# Changing an antibody Fv against Xenopus ABRACL

A helical phenylalanine, flanked by loops bearing leucines and open backbone, marked this site on the Costars family protein ABRACL from Xenopus laevis.

Target sequence: MNVDHEVNLLVGEIRRLGSKGNDGKFSVKFGVLFSDDKCANLFEALVGTLKAAKKRKIITYQGELLLQGVHDNVDIVLLQD

Starting Fv: VH: QVQLVQSGAEVKKPGSSVKVSCKASGYTSNDDIFSWVRQAPGQGLEWMGRIISILDLTNYAQKFQGRVTITADKSTSTAYMELSSLRSEDTAVYYCAREEITTRGSIIMAYWGQGTTVTVSS VL: QSVLTQPPSASGTPGQRVTISCSGSSSNIGRNLVNWYQQLPGTAPKLLIYDNKKRPRGVPDRFSGSKSGTSASLAISGLQSEDEADYYCAAYDSSLSAEVFGGGIKLTVL

This is the structural model for those sequences.
Amino acid sequence: MNVDHEVNLLVGEIRRLGSKGNDGKFSVKFGVLFSDDKCANLFEALVGTLKAAKKRKIITYQGELLLQGVHDNVDIVLLQD
Amino acid sequence: QVQLVQSGAEVKKPGSSVKVSCKASGYTSNDDIFSWVRQAPGQGLEWMGRIISILDLTNYAQKFQGRVTITADKSTSTAYMELSSLRSEDTAVYYCAREEITTRGSIIMAYWGQGTTVTVSS
Amino acid sequence: QSVLTQPPSASGTPGQRVTISCSGSSSNIGRNLVNWYQQLPGTAPKLLIYDNKKRPRGVPDRFSGSKSGTSASLAISGLQSEDEADYYCAAYDSSLSAEVFGGGIKLTVL
């Protein structure tokens, strides 16, 4: 599965699992994406997909590392409307 | 190719401390993530804690909180585990494990040392 | 004692398929990935399966892992005598903020 396809799937999952804030943007905790069964089947390299989406300015999140148990509460913010 | 070599067996008295070393070699990664796991005779594996050196983070299982100290020396690729206030039930084989970060974002115990036997006897 | 529950033993005959179970809770297996470790007699544990189903390089494809809900399974097809070992499941537990192991299951090859 190529990175462009996985990034498109990621946008949909952030909308499904996340919530829209007062700024109008969807966000979801990293831990929620990590633990979701559908995401586990869609993204064999979840952190790789997140890094690619961030580099493309489709999402943003604070920091460079996303580690289970350490960064579960980091917000993954969708930058597309 | 990755090897973890631990310090030798120790015999200790109750109330004392032990410090076990674990040197990683054959490896060029900047990641210094180590876990320590122990196994009492005839028993299962018990996780003690982890150090994530790049984040200056240590994390200890509640059972060992206050008695265990895990440190690492990045320049020598060596991790240390010190367990204080030893009791007879601390008699076990102590393993270090070199952990790797997966593409999913999990941390896994990819490589293991040979184990260090610590015997605590009166 | 162990946070994850495994039966204490299992057995099979050479060439058969054996399934080894591991039971946890929503704070560990239910939301986190499962790893499996093999411990041959007198040796250190070795990573066998990670992230529920992935095999490290060098592990034969007759070893497979799966997860459903709060339970995980390790399957060994084409069972061989050298598969006689202890097998441990492991996962991060979010409520304990710690890695947790099953009690281990002794597999005997008859």
């Amino acid at each position: 599965m190529n990175v462009d396809h996985e990034v498109n799937l990621l946008v949909g999952e952030i909308r499904r699992l996340g919530s829209k804030g007062n700024d109008g943007k969807f966000s979801v905790k990293f831990g929620v994406l990590f633990s979701d069964d559908k995401c586990a089947n869609l993204f064999e390299a979840l952190v790789g997909t997140l890094k690619a989406a961030k580099k493309r300015k489709i999402i943003t999140y604070q920091g460079e590392l996303l580690l289970q148990g350490v960064h579960d509460n980091v917000d993954i913010v969708l930058l597309q409307d | 190719q990755v090897q973890l070599v631990q310090s030798g067996a120790e015999v200790k008295k109750p109330g004392s401390s032990v410090k076990v070393s674990c040197k990683a070699s054959g490896y060029t990664s900047n990641d210094d993530i180590f876990s320590w796991v122990r196994q009492a005779p005839g028993q299962g594996l018990e996780w003690m804690g982890r150090i994530i050196s790049i984040l200056d983070l240590t994390n200890y299982a509640q059972k060992f909180q206050g008695r265990v100290t895990i440190t690492a020396d990045k320049s020598t690729s060596t991790a240390y585990m010190e367990l204080s206030s030893l009791r007879s039930e601390d008699t076990a084989v102590y393993y270090c494990a070199r952990e790797e970060i997966t593409t999913r974002g999990s941390i896994i115990m990819a490589y293991w040392g040979q184990g260090t036997t610590v015997t605590v006897s009166s | 004692q162990s946070v994850l529950t495994q039966p204490p033993s299992a057995s099979g005959t050479p060439g058969q398929r054996v399934t080894i179970s591991c039971s946890g809770s929503s704070s560990n297996i239910g939301r986190n990935l499962v790893n499996w470790y093999q411990q041959l007699p007198g040796t250190a544990p070795k990573l066998l399966i990670y992230d529920n189903k992935k095999r490290p390089r060098g592990v034969p494809d007759r070893f497979s892992g799966s997860k459903s809900g709060t339970s995980a399974s390790l399957a060994i097809s084409g069972l061989q005598s050298e598969d006689e070992a202890d097998y441990y499941c492991a996962a991060y537990d979010s409520s304990l903020s710690a890695e947790v192991f099953g009690g281990g299951i002794k597999l005997t090859v008859l």

All structures and outcomes here were computed, and none was tested by experiment. Numbering runs sequentially along each chain, not by an antibody scheme. Binder residues carry VH or VL, and unprefixed residues belong to the target.

In the starting model, CDR-H3 lay against F34 and L67 and hydrogen-bonded to the backbone of L46, V47 and Q68, with CDR-H2 and the VL loops around it.

## Candidate 1

VH took I to M at position 54, G to L at 105 and I to H at 107, and VL took N to L at 32. VH G105 had shared a backbone hydrogen bond with Q68, VH I107 had rested on L67, and the other two had only grazed the target. One would expect this variant to bind far more weakly than the starting design. It had no reliable placement, leaving the cause unresolved.

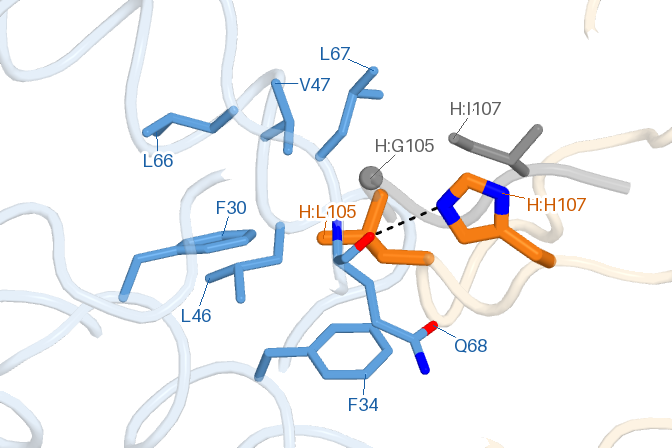
VH G to L at 105 and I to H at 107 near L67 and Q68, with old side chains gray, new ones orange and target residues blue. Each close-up shows one of several predicted models, with close polar atoms joined by dashes; the description keeps to bonds found in a majority of the models.

## Candidate 2

The change was G to F at VH position 105, the backbone partner of Q68. Applied to the running best, it disfavored predicted binding. The ring reached F30, F34, L46, V47, L50 and L66, but VH R104 lost its packing against F34 and L46. The added bulk may have crowded that neighbor.

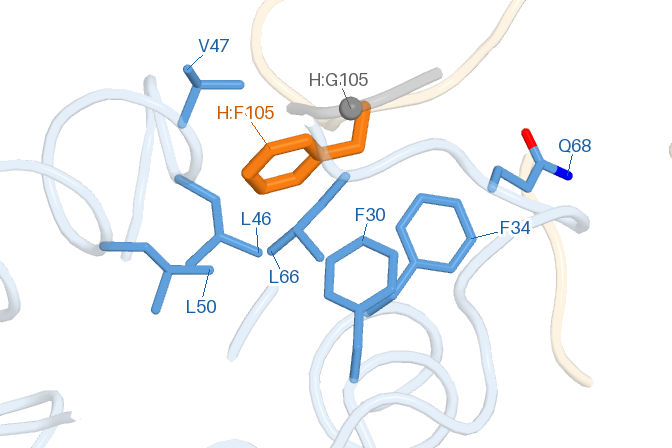
VH G to F at 105 among F30, F34, L46 and L66.

## Candidate 3

T to L at VH position 103 replaced a residue that touched A45 and bonded, backbone to backbone, with L46 and V47. The variant was a slightly stronger predicted binder and became the running best. Leucine kept those contacts, while VH R104 gained hydrogen bonds to the C39 and F43 backbone and VL R31 gained one to S35. The loop may have settled a little better.

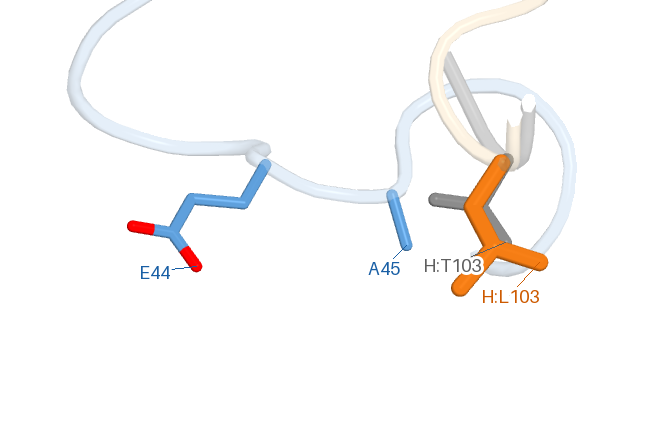
VH T to L at 103 beside E44 and A45.

## Candidate 4

VH took L to E at position 55, I to W at 101, R to E at 104 and G to R at 105. The old residues had met L65, L67, the pocket between F34 and L46, and Q68, respectively. The changes produced far looser predicted binding than the running best. No dependable pose emerged. New charges beside nonpolar surfaces were a plausible but untested cause.

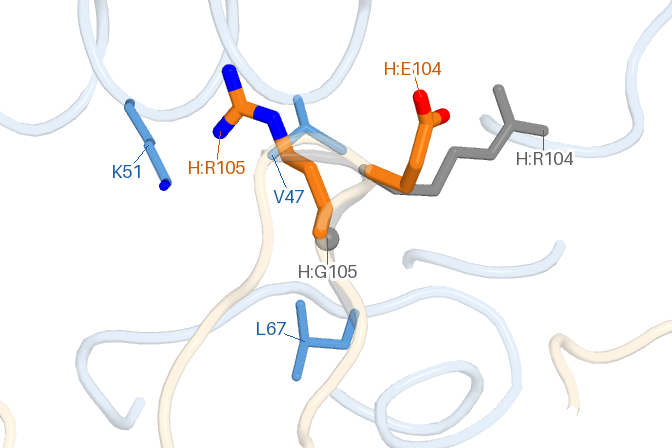
VH R to E at 104 and G to R at 105 near V47, K51 and L67, with the old binder laid onto the new pose.

## Candidate 5

L to Y at VH position 57 enlarged a CDR-H2 residue that had brushed V70. In the model, the variant bound about as strongly as the running best, and it was not kept. Tyrosine lay against V70 and VL K54 formed a salt bridge with E44, but VL R31 lost its bond to S35, perhaps an even trade.

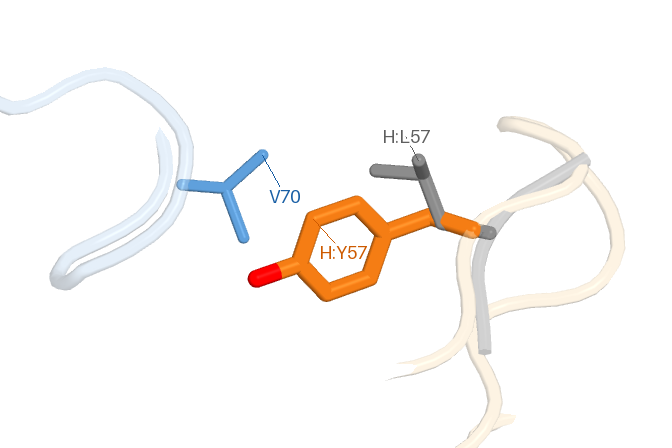
VH L to Y at 57 beside V70.

## Candidate 6

VH took I to L at position 101, R to T at 104 and G to Q at 105, and VL took R to Q at 31. These positions had contacted L67, the F34 pocket, Q68 and S35. The computed result was a large loss in affinity. Without a trustworthy pose, no contact could be blamed.

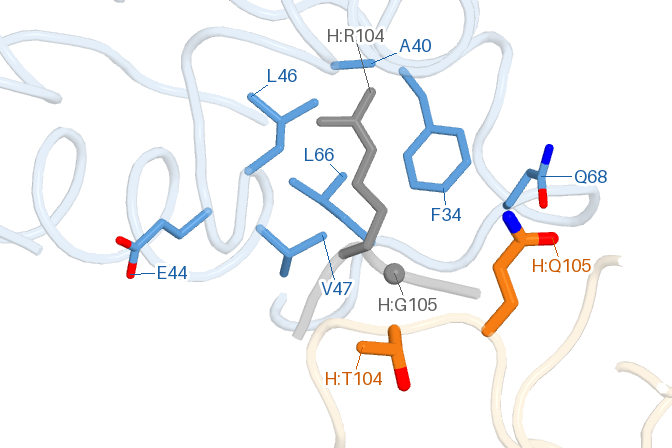
VH R to T at 104 and G to Q at 105 near F34, A40, L46 and Q68.

## Candidate 7

G to T at VH position 105 added a small side chain where only backbone had met Q68. One would expect this variant to bind about as tightly as the running best, which stayed. Threonine kept the bond and touched F30, L46 and V47, while VH R104 lost its F34 packing and C39 bond. Gains here again seemed to come at the neighbor's expense.

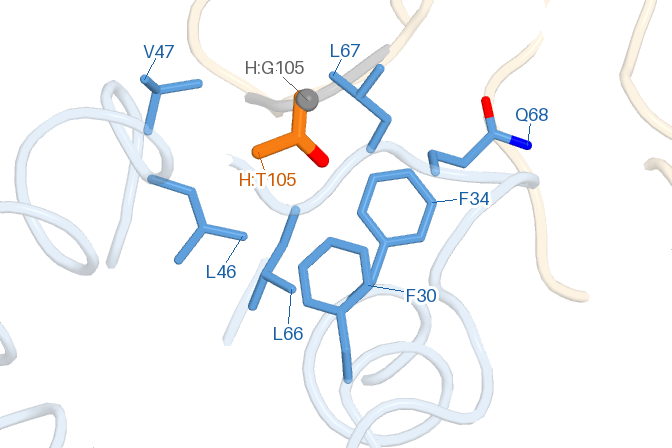
VH G to T at 105 among F30, L46, V47 and Q68.

## Candidate 8

N to P at VL position 32 replaced a CDR-L1 residue hydrogen-bonded to Q68. The change favored predicted binding and entered the running best. Proline nestled against F34, S35 and A40, and the VL R31 backbone switched its bond from S35 to Q68. The compact ring probably suited the helix surface, and Q68 still had a partner.

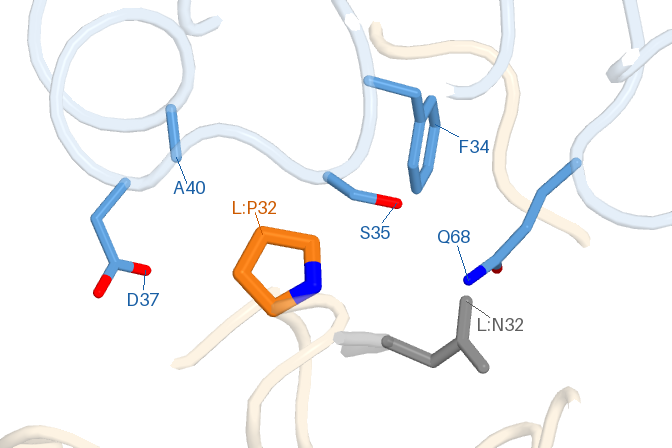
VL N to P at 32 with F34, S35, A40 and Q68.

## Candidate 9

R to G at VL position 31 removed a side chain resting on S35. The variant was essentially no different from the running best in predicted binding and was set aside. Glycine kept the backbone bond to Q68, suggesting that the arginine side chain had added little.

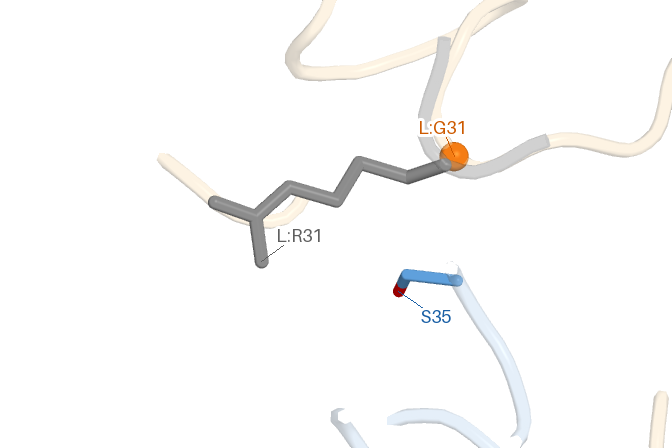
VL R to G at 31 beside S35.

## Candidate 10

The change was R to Y at VH position 104. Arginine had touched F34, A40, E44 and L46 and bonded to the backbone of F34, C39 and F43. Tyrosine produced roughly equivalent predicted binding, so the running best stood. It filled the same pocket and bonded to the F34 and A40 backbone. VL P32 lost contact with A40 and VL K53 lost a salt bridge to E44, possibly offsetting any benefit.

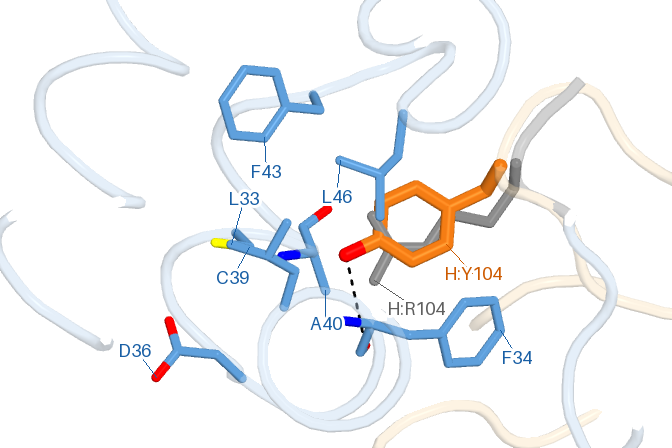
VH R to Y at 104 among F34, C39, A40, F43 and L46.

## Candidate 11

VH took S to D at position 53 and R to Y at 104, and VL took P to N at 32 and P to H at 56. VH R104 had occupied the pocket and VL P32 had lain on the helix, while the others had no steady contact. The variant was predicted to bind slightly more strongly, and all four changes were carried forward.

VH Y104 packed against F34, A40, F43 and L46 and bonded to the C39 and A40 backbone. VL N32 regained Q68, and VH D53 and VL H56 made no lasting contact. Tyrosine may have fitted better without the proline nearby, but no single change could be credited.

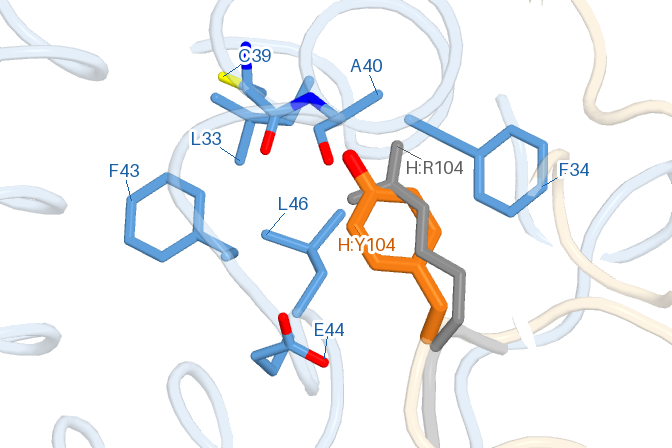
VH R to Y at 104 with F34, C39, A40, F43 and E44.

## Candidate 12

L to T at VH position 103 restored the starting residue. Leucine had touched A45 and bonded to the backbone of L46, V47 and G48. Computed affinity was about unchanged, and leucine stayed. Threonine made the same contacts, so the backbone probably mattered more than the choice between these side chains.

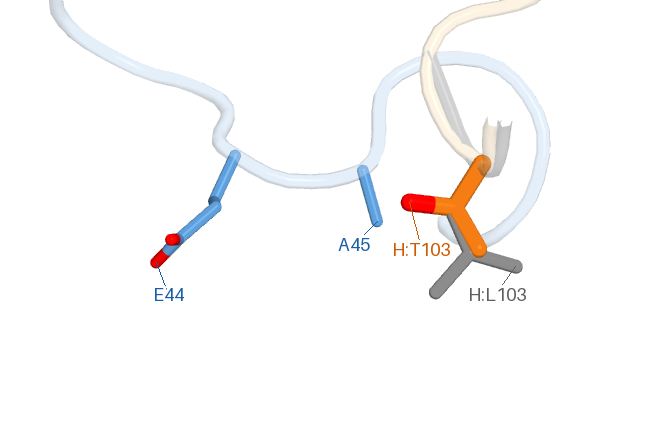
VH L to T at 103 beside E44 and A45.

## Candidate 13

VH took D to S at position 53, E to D at 100, L to G at 103 and Y to R at 104. Only the last two had steady contacts, around A45 and in the pocket. One would expect this variant to bind far more weakly than the running best. Glycine lost A45 and the G48 bond, and arginine missed F43 and L46. A more flexible loop and a less filled pocket may both have contributed.

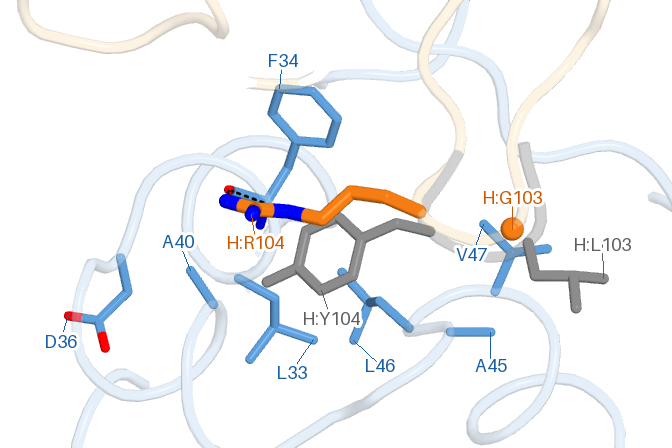
VH Y to R at 104 and L to G at 103 near F34, A40, A45 and L46.

## Candidate 14

VH took L to M at position 103 and S to N at 106, and VL took K to R at 54 and Y to L at 92. Their partners had included A45, F34, E44 and the Q68–G69 stretch, respectively. Together the changes disfavored predicted binding. VL R54 formed a salt bridge with E44, but VH M103 lost the G48 bond, VH N106 only skimmed F34 and VL L92 lost G69. Those losses apparently outweighed the new charge pair.

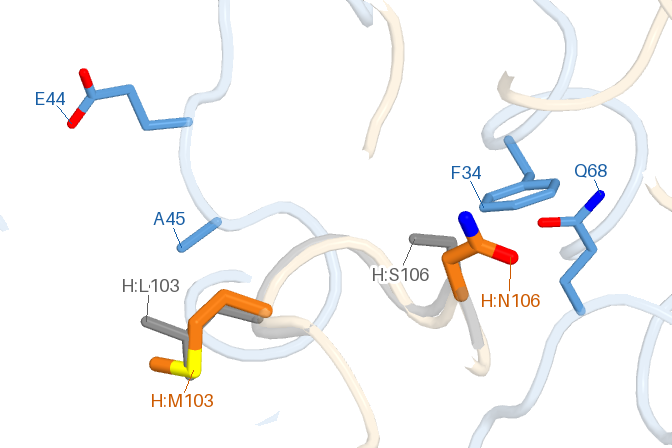
VH L to M at 103 and S to N at 106 near F34, A45 and Q68.

## Candidate 15

N to W at VL position 32 replaced the amide bonded to Q68. The variant was a weaker predicted binder than the running best. Tryptophan lay against F34 and Q68 without that bond, while VH S106 lost F34 and VH Y104 lost its C39 bond. Unlike proline, this ring was probably too large to sit comfortably beside CDR-H3.

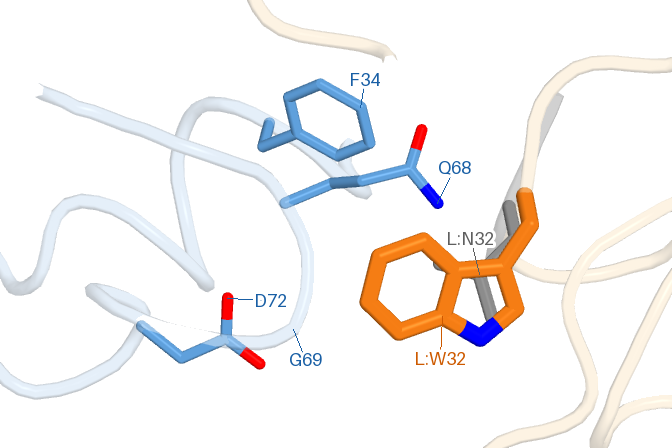
VL N to W at 32 with F34, Q68 and G69.

## Candidate 16

Y to R at VH position 104 removed the ring that filled the pocket and bonded to C39 and A40. It produced looser predicted binding than the running best. Arginine bonded to the F34 and F43 backbone, but VH L103 lost its bonds to L46 and G48, and VH S106 left F34. Although the two residues had tied in candidate 10, tyrosine seemed to support the loop better in this background.

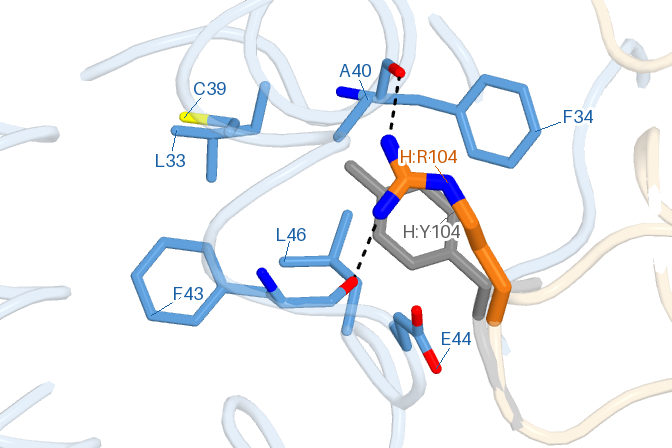
VH Y to R at 104 among F34, A40, F43 and L46.

## Candidate 17

VH took D to T at position 31, L to D at 103 and Y to R at 104, and VL took L to F at 33. The first had no steady contact, and the others had met A45 through G48, the pocket and F34. In the model, the variant bound far less strongly than the running best. VL F33 reached A40, but VH D103 lost the L46 bond and VH R104 made only a bond to A40. Lost pocket packing and an acid near E44 were possible causes.

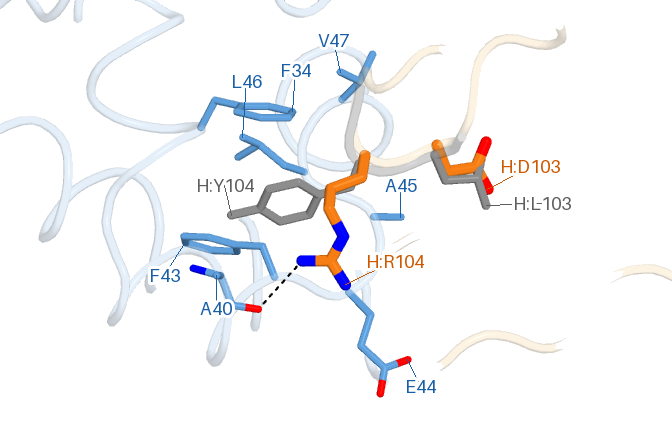
VH Y to R at 104 and L to D at 103 near F34, A40, E44 and A45.

## Candidate 18

VH took L to V at position 55 and G to M at 105, and VL took R to E at 31 and Y to L at 92. The old residues had engaged L65, Q68, S35 and the Q68–G69 stretch. The prediction was a large loss in affinity. Methionine reached the nonpolar patch around F30 and L50, but VH L103 lost its G48 bond, and the other changed residues gave up L65, the S35 bond and G69. The cost was probably shared.

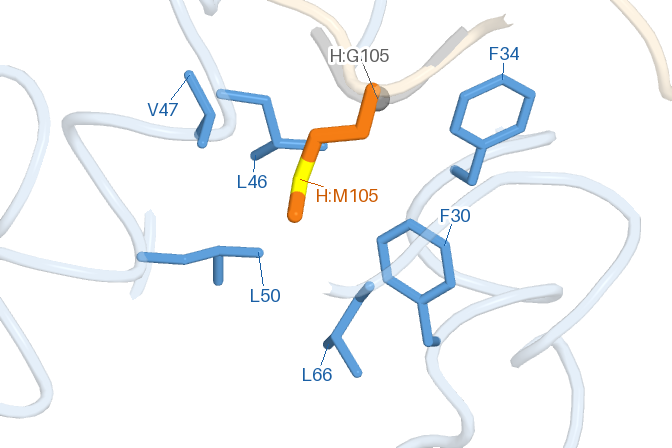
VH G to M at 105 among F30, L46, V47, L50 and L66.

## Candidate 19

Y to W at VH position 104 enlarged the pocket residue that bonded to the C39 and A40 backbone. One would expect this variant to bind far more weakly than the running best. Tryptophan touched much the same residues but exchanged those bonds for one to F34, and VH L103 lost its G48 bond. Greater bulk and the missing hydroxyl may have mattered, though the contacts only partly explained so large a drop.

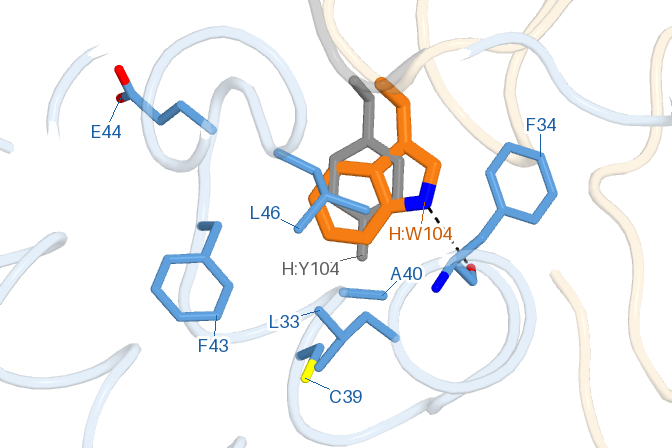
VH Y to W at 104 among F34, C39, A40, F43 and L46.

## The resulting design

The best design overall was candidate 11: VH: QVQLVQSGAEVKKPGSSVKVSCKASGYTSNDDIFSWVRQAPGQGLEWMGRIIDILDLTNYAQKFQGRVTITADKSTSTAYMELSSLRSEDTAVYYCAREEITLYGSIIMAYWGQGTTVTVSS VL: QSVLTQPPSASGTPGQRVTISCSGSSSNIGRNLVNWYQQLPGTAPKLLIYDNKKRHRGVPDRFSGSKSGTSASLAISGLQSEDEADYYCAAYDSSLSAEVFGGGIKLTVL

It differed from the start by S to D at VH position 53, T to L at VH 103, R to Y at VH 104 and P to H at VL 56. VL position 32 had returned to asparagine. Its predicted binding was far better than the start's, and its confidently modelled interface also included VH L57 against V70 and a framework salt bridge from VL K67 to D37.

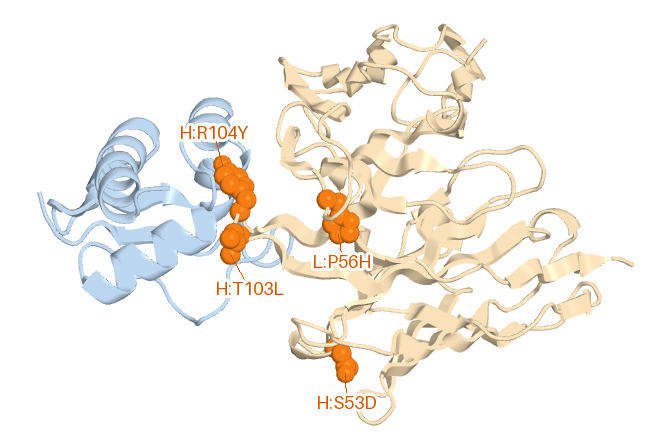
The whole final complex, with the target pale blue, the binder pale orange and side chains that differ from the start as orange spheres.

## What this target wants from a binder

The predictions favored an interface carried by CDR-H3. At VH 104 they preferred tyrosine, with a ring to pack among F34, A40, F43 and L46 and a hydroxyl to reach the target backbone. Arginine matched it in only one background. VH 103 supplied backbone bonds to L46 through G48, with either leucine or threonine against A45. VH 105 did best as glycine or threonine, bonded to the Q68 backbone.

Around that core, VL 32 suited a compact residue, either asparagine for Q68 or proline for the helix. The favored design also kept VH L55 on L65, VH I101 and VH I107 on L67, VH S106 and VL L33 on F34, and VL Y92 on Q68 and G69. These were changed only in groups, so their individual needs remained uncertain.

The predictions disfavored tryptophan at VH 104 or VL 32, phenylalanine at VH 105, and combinations that stripped packing from the pocket. Extra nonpolar contact did not help when it cost CDR-H3 its existing packing and hydrogen bonds.